Engineer: The target is a DUF4180 domain-containing protein from Deinococcus, possibly a single domain of it, and the binder is a 63-residue minibinder.

Target sequence: MIQPPAIYTVTDPGFRLAGEQEVLTLVSLSWETQIDRFLLPGSALPPEFFDLSSGLVGVLTQKLSNYRLRVAAVHPDQPAWSSPFQDFAAESRRGRTFGLFADTASAETWLLG

Starting binder: SEEEVIRRFKELAREKGPYEALRIVKEEIRREFANAGGEDAEDYMWFLITVAYTELARWLKAQ

Predicted complex (target, then binder):
């Protein structure tokens, strides 16, 4: 019998997905729990994530994909992101590696899909 | 490749502006992977699209 994948909800308010080292933390959690779908609070995304020119999104996306992890973040207060970032965020939800959502229900639906 | 996406974006942005460059580069990337199978190919295509958005942001910052 095939079961839908489980979701690991990261609750540590100090967790920051700031670089590949933090992706390796998720890899360790995935190995320990056998869960490859993660739900993050918006506070886990450092300011550089929202500045596309920093290159952080590319680094994180590549590493998450390399380890076959799927990550969603819930950011209910959507600050005035740049127009390119808003477009990127909308398009990333069409992939399977990273998604940014205003609410938990949408994020969980995407993670399970 | 990542380097090819960056070069292509800059070429098109000079010619047609950065937003049209983004649109064209995304089309070329998706066309390149249209018949590729498997999750690894889709993930790499998505990574290349992310590179294009990064280059757009860098171009706009440099103006």
């Amino acid at each position: 019998m095939i079961q839908p994948p489980a979701i690991y909800t990261v609750t540590d308010p100090g967790f920051r997905l700031a670089g590949e080292q933090e992706v390796l933390t998720l890899v360790s959690l995935s190995w320990e729990t056998q869960i490859d779908r993660f739900l993050l609070p918006g506070s886990a995304l450092p300011p550089e994530f929202f500045d596309l020119s920093s290159g952080l999104v590319g680094v994180l996306t590549q590493k998450l994909s390399n380890y076959r992890l799927r990550v969603a973040a819930v950011h209910p207060d959507q600050p005035a992101w740049s127009s390119p970032f808003q477009d990127f965020a909308a398009e990333s939800r069409r992939g399977r590696t990273f998604g940014l959502f205003a609410d938990t229900a949408s994020a969980e639906t995407w993670l399970l899909g | 490749s990542e380097e090819e996406v960056i070069r292509r974006f800059k070429e098109l942005a000079r010619e047609k502006g950065p937003y049209e460059a983004l649109r064209i580069v995304k089309e070329e990337i998706r066309r390149e992977f249209a018949n590729a199978g498997g999750e690894d190919a889709e993930d790499y295509m998505w990574f290349l699209i992310t590179v294009a958005y990064t280059e757009l942001a860098r171009w706009l910052k440099a103006q």

What is the site like?

Analyst: It is largely helical, with nonpolar target residues L52, V57, P84 and F88, acidic D51, D87 and E91, and basic R68 and R96 in loops. The binder meets it mainly with helix 3, while helix 2 reaches E91. All structures and binding effects here are computed, not observed.

Engineer: Relative to the start, would E39Q+R58N be expected to raise or lower binding?

Analyst: Lower it, most likely. Both sit in helix 3. Binder position 39 gives up salt bridges to target R68 and R96, though it still touches R96. N58 loses arginine's hydrogen bond to the target's S53 backbone, and the pose shifts. Either swap could be responsible.

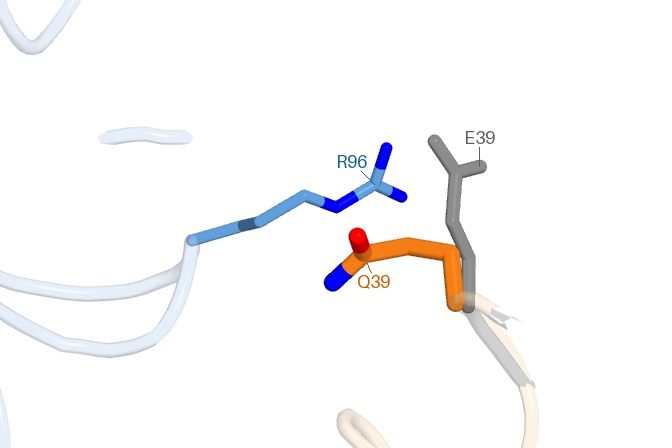
E39Q near target R96, with the old binder laid onto the new pose, the old side chain gray, the new one orange and target residues blue. Dashes in these pictures mark polar contacts in a single prediction; a bond that most other predictions lack is treated as absent in the text.

Engineer: Quick check on E39L: predicted gain, loss, or wash?

Analyst: Wash. Leucine lies against target R96 without either salt bridge. Those charge pairs seem dispensable, which casts suspicion on R58N in the previous design.

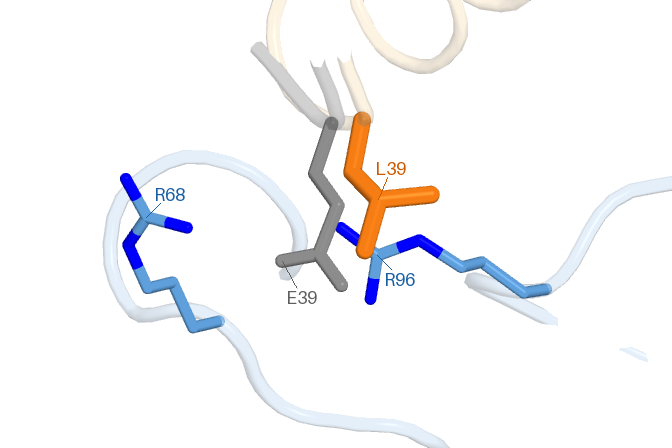
E39L with target R68 and R96.

Engineer: Up, down, or flat: how does D43E affect modelled binding?

Analyst: Down. In helix 3, aspartate touches target S65 and pairs with R96. Glutamate loses both and only grazes R68. The charge is the same, so the extra length probably misplaces it.

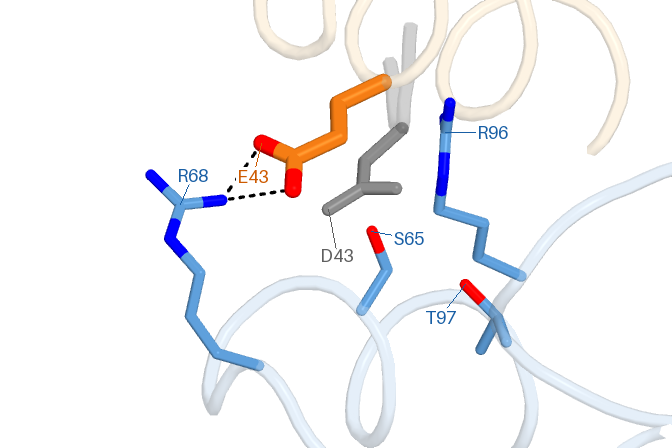
D43E with target S65, R68, R96 and T97.

Engineer: Would W46Q be expected to raise or lower binding?

Analyst: Raise it, most likely. The helix 3 tryptophan rests against target E91 and S92, whereas glutamine meets G95. Binder I49 now reaches E91, and Y53 moves its hydrogen bond from E91 to D87. A smaller, polar side chain may let its neighbors settle better. This becomes the running best.

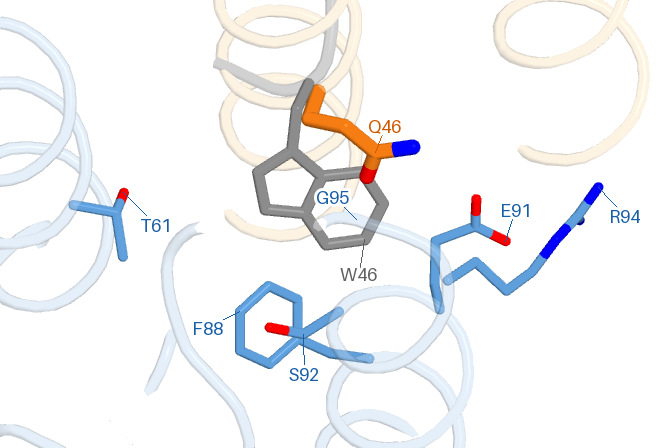
W46Q with target residues including E91, S92 and G95.

Engineer: D40Q+D43W: gain, loss, or wash in the predictions?

Analyst: Loss. Tryptophan spreads over target S65, R68, L69, R96 and T97, but the salt bridges from binder 40 to R68 and from 43 to R96 disappear. Broader contact apparently cannot replace charge pairing, though the swaps aren't separated.

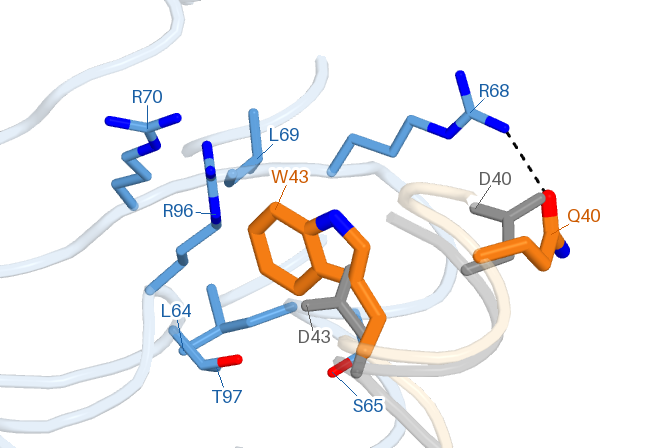
D40Q+D43W with target residues including S65, R68 and R96.

Engineer: Is predicted binding up, down, or flat with Y53F?

Analyst: Flat. This helix 3 ring stays against target D87, F88 and E91, adding L52 while losing the hydrogen bond to D87. The hydroxyl looks optional. Tyrosine stays.

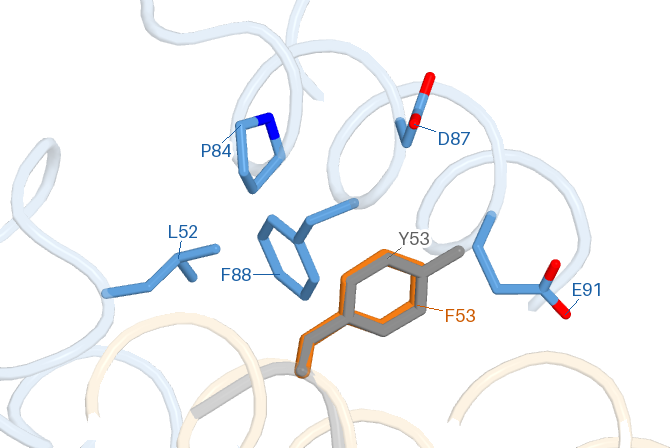
Y53F with target L52, P84, D87, F88 and E91.

Engineer: Relative to the running best, should A57G+L60E raise or lower binding?

Analyst: Raise it, by the prediction. Late in helix 3, glycine loosens alanine's contact with target L52 and S53, and position 60 only brushes P84 before and after. Binder Y19 gains contact with P84, but that hardly explains the result. Both swaps carry forward.

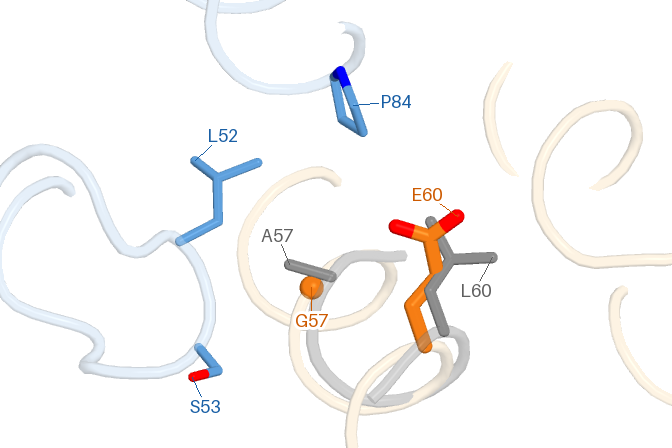
A57G+L60E with target L52, S53 and P84.

Engineer: Quick check on R30Y: computed gain, loss, or wash?

Analyst: Loss. The helix 2 arginine forms a salt bridge with target E91, despite sitting near positively charged R94. Tyrosine hydrogen-bonds to both, yet the charge pair is apparently worth more.

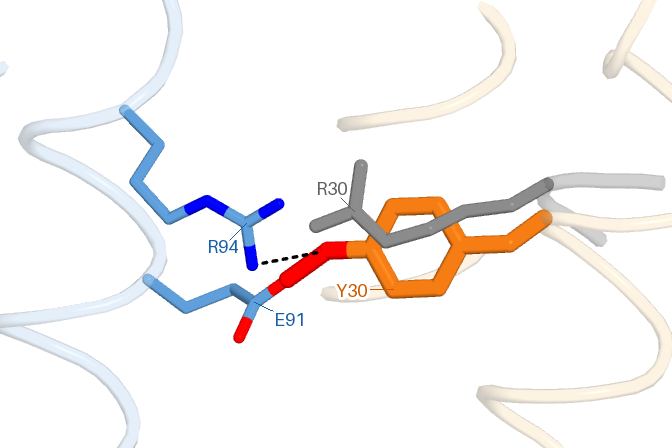
R30Y with target E91 and R94.

Engineer: Up, down, or flat for W59Y+E60L?

Analyst: Up, in the model. Restored L60 settles against target P84, which binder L56 now leaves. Position 59 stays off the target with either ring. Leucine plausibly suits proline's nonpolar ring better than glutamate does, though W59Y may contribute. This is the new running best.

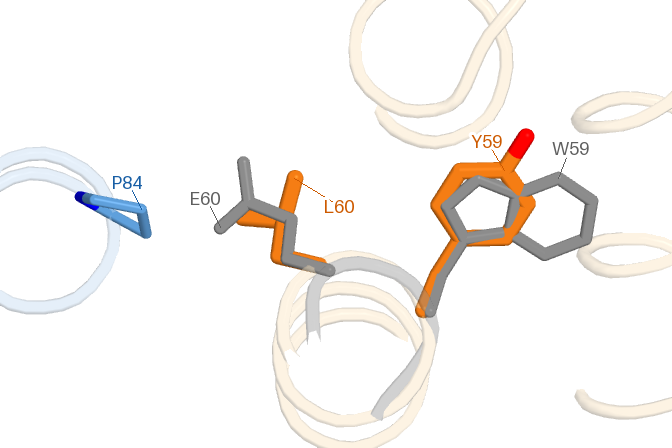
W59Y+E60L with target P84.

Engineer: On this background, would E39L be expected to raise or lower binding?

Analyst: Neither; it would likely leave binding unchanged. Leucine again keeps contact with target R96 without the salt bridge, suggesting that touching the arginine is enough here. E39 stays.

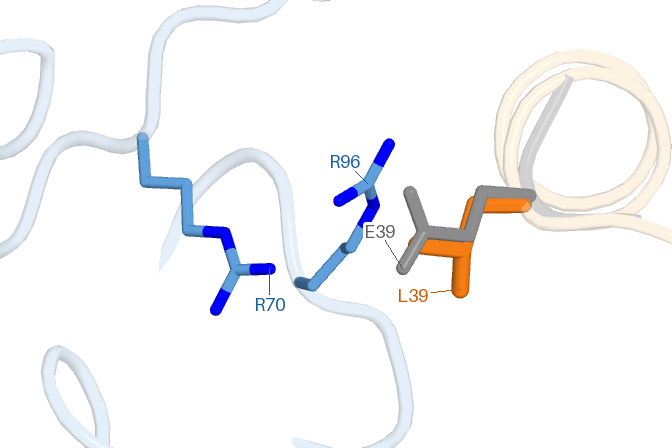
E39L with target R70 and R96.

Engineer: Q46I+L60D: predicted gain, loss, or wash?

Analyst: A large loss. Isoleucine still touches target G95, but aspartate leaves P84, and binder L56 steps back in. Losing leucine's nonpolar contact may hurt, as may putting a branched, nonpolar residue at 46. This design can't apportion the damage.

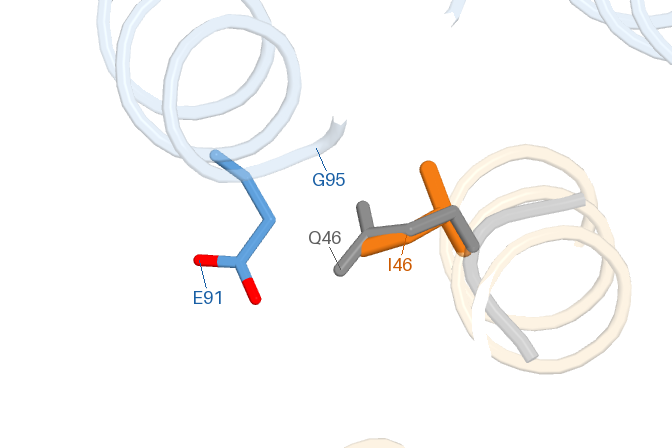
Q46I with target E91 and G95.

Engineer: Does modelled binding go up, down, or stay flat with D43E+F47R?

Analyst: Down. E43 hydrogen-bonds to target S65 and trades the R96 salt bridge for one with R68. Along helix 3, phenylalanine covers target G58, T61 and Q62, while arginine keeps only Q62. D43E was already unfavorable alone, so arginine's share is unclear.

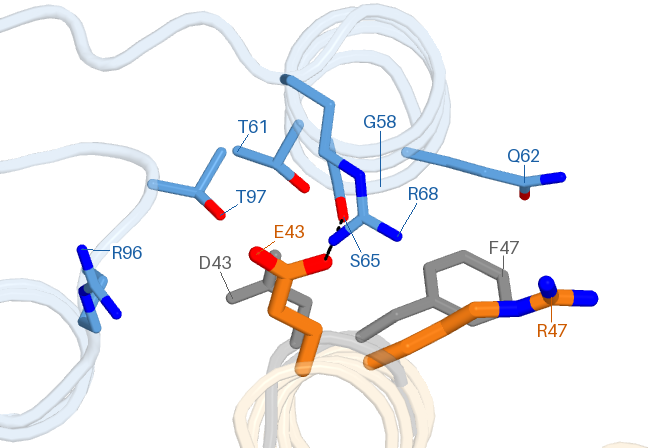
D43E+F47R with target residues including Q62, S65, R68 and R96.

Engineer: Would Y19R be expected to raise or lower binding?

Analyst: Probably neither. The helix 2 tyrosine only skims target P84, while arginine rests on it and forms a salt bridge with D87. Water may compete with that charge pair, leaving little benefit. Y19 stays.

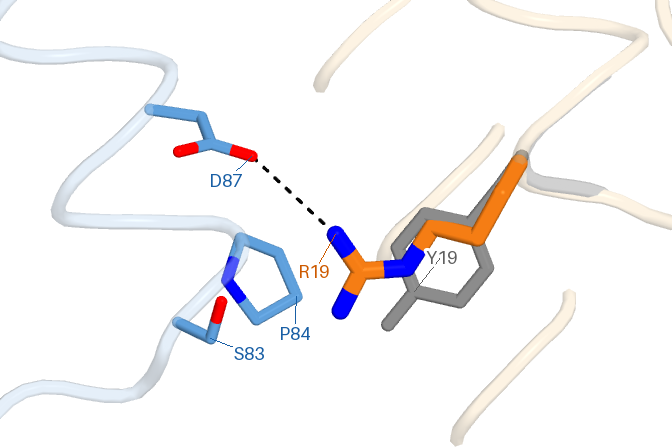
Y19R with target S83, P84 and D87.

Engineer: Quick check on Y53M+R58S: gain, loss, or wash?

Analyst: A large predicted loss. Methionine keeps target D87, F88 and E91 but loses L52 and the hydrogen bond to D87. Serine scarcely reaches target S53, whose backbone the arginine hydrogen-bonded. The ring and the long polar reach may both matter.

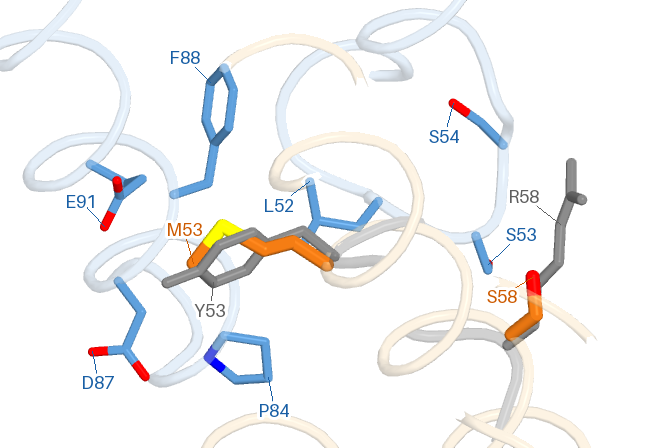
Y53M+R58S with target residues including L52, S53, D87 and F88.

Engineer: Up, down, or flat for Y19L+F47L?

Analyst: Flat, as computed. L19 drops a marginal contact with target P84. L47 keeps T61 and Q62 but misses G58, so a smaller nonpolar side chain seems adequate there. Neither swap is kept.

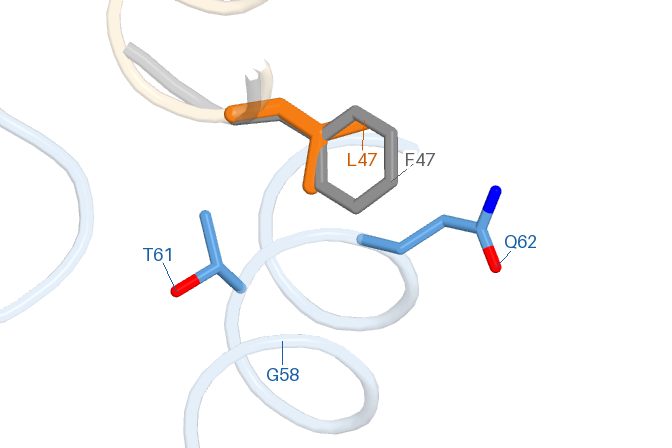
F47L with target G58, T61 and Q62.

Engineer: Relative to the running best, would I49L+L60T be expected to raise or lower binding?

Analyst: Lower it, most likely. In helix 3, position 49 touches target E91 either way. Threonine loses P84, which binder L56 picks up. That echoes the design with L60D and points toward position 60, without clearing I49L.

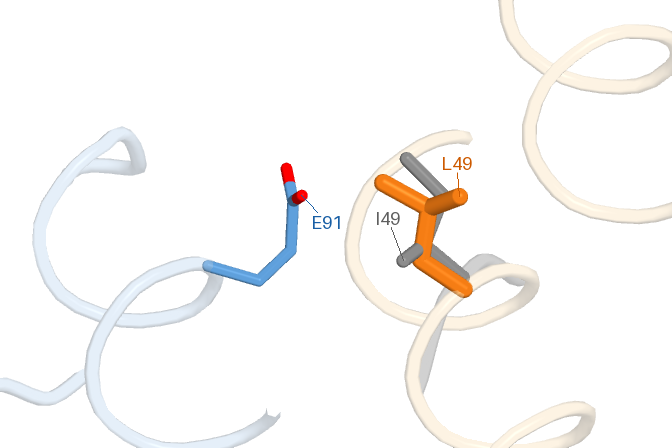
I49L with target E91.

Engineer: E4R: predicted gain, loss, or wash?

Analyst: Gain. This helix 1 position makes no lasting contact with the target as either residue. Binder K61 adds contact with target S53, but that also appeared in designs that didn't improve, so the contacts leave this unexplained. E4R joins the running best.

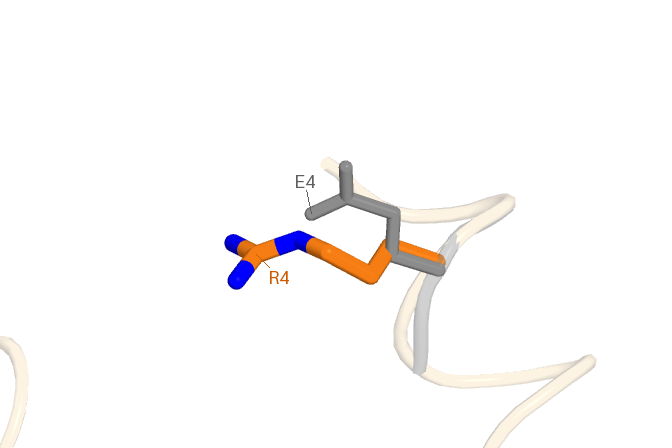
E4R, with no target residue close enough to draw.

Engineer: Is computed binding up, down, or flat with Y53L?

Analyst: Down. Like methionine, leucine keeps target D87, F88 and E91 but loses L52 and the hydrogen bond. Phenylalanine managed without that bond, so the ring's shape and reach are the likelier requirement.

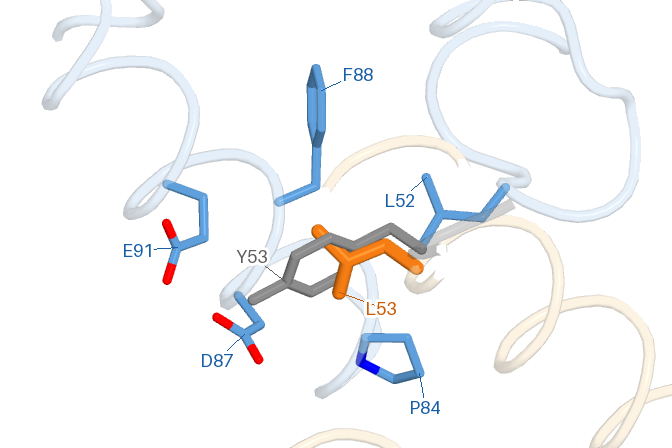
Y53L with target L52, P84, D87, F88 and E91.

Engineer: Would D43Y be expected to raise or lower binding?

Analyst: Lower it, most likely. Tyrosine touches target S65 and R68 but abandons R96. Binder E39 gains a salt bridge with R68 while no longer lying against R96. Every replacement tried at 43 loses the R96 salt bridge, which plausibly explains the pattern.

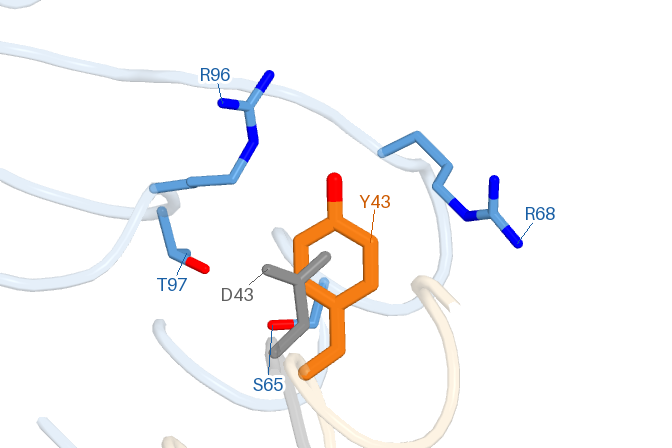
D43Y with target S65, R68, R96 and T97.

Engineer: Which design is best overall?

Analyst: The one carrying E4R+W46Q+A57G+W59Y, with position 60 back at its original leucine. It is predicted to bind far better than the start, with a confidently modelled interface in which Q46 also hydrogen-bonds to target E91.

Final binder: SEERVIRRFKELAREKGPYEALRIVKEEIRREFANAGGEDAEDYMQFLITVAYTELGRYLKAQ

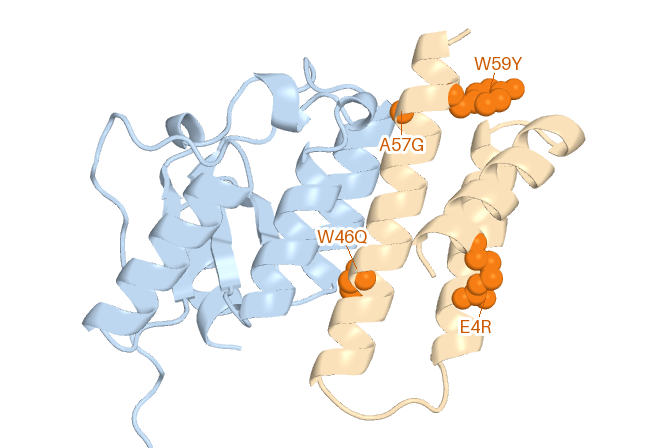
The final complex, with the target pale blue, the binder pale orange and side chains that differ from the start as orange spheres.

Engineer: So what does this target want from a binder?

Analyst: The predictions favor a helix with well-placed charges around nonpolar contacts. The clearest preferences are a short aspartate at binder 43 for target R96, arginine at 30 for E91, an aromatic ring at 53 spanning L52 and F88, and glutamine over tryptophan at 46.

Paired swaps give weaker support to binder R58 at the target's S53 backbone, L60 against P84, D40 facing R68, and a nonpolar residue at 47 over T61 and Q62. Binder K26, T50 and K61 also hold target E91, V57 and D51, respectively, but are never varied. Positions 19 and 39 look tolerant.

The predictions disfavor longer or bulkier residues at 43, losing the charge at 30 or the ring at 53, and probably short polar residues at 58 or 60. Extra contacts alone do not reliably improve predicted binding.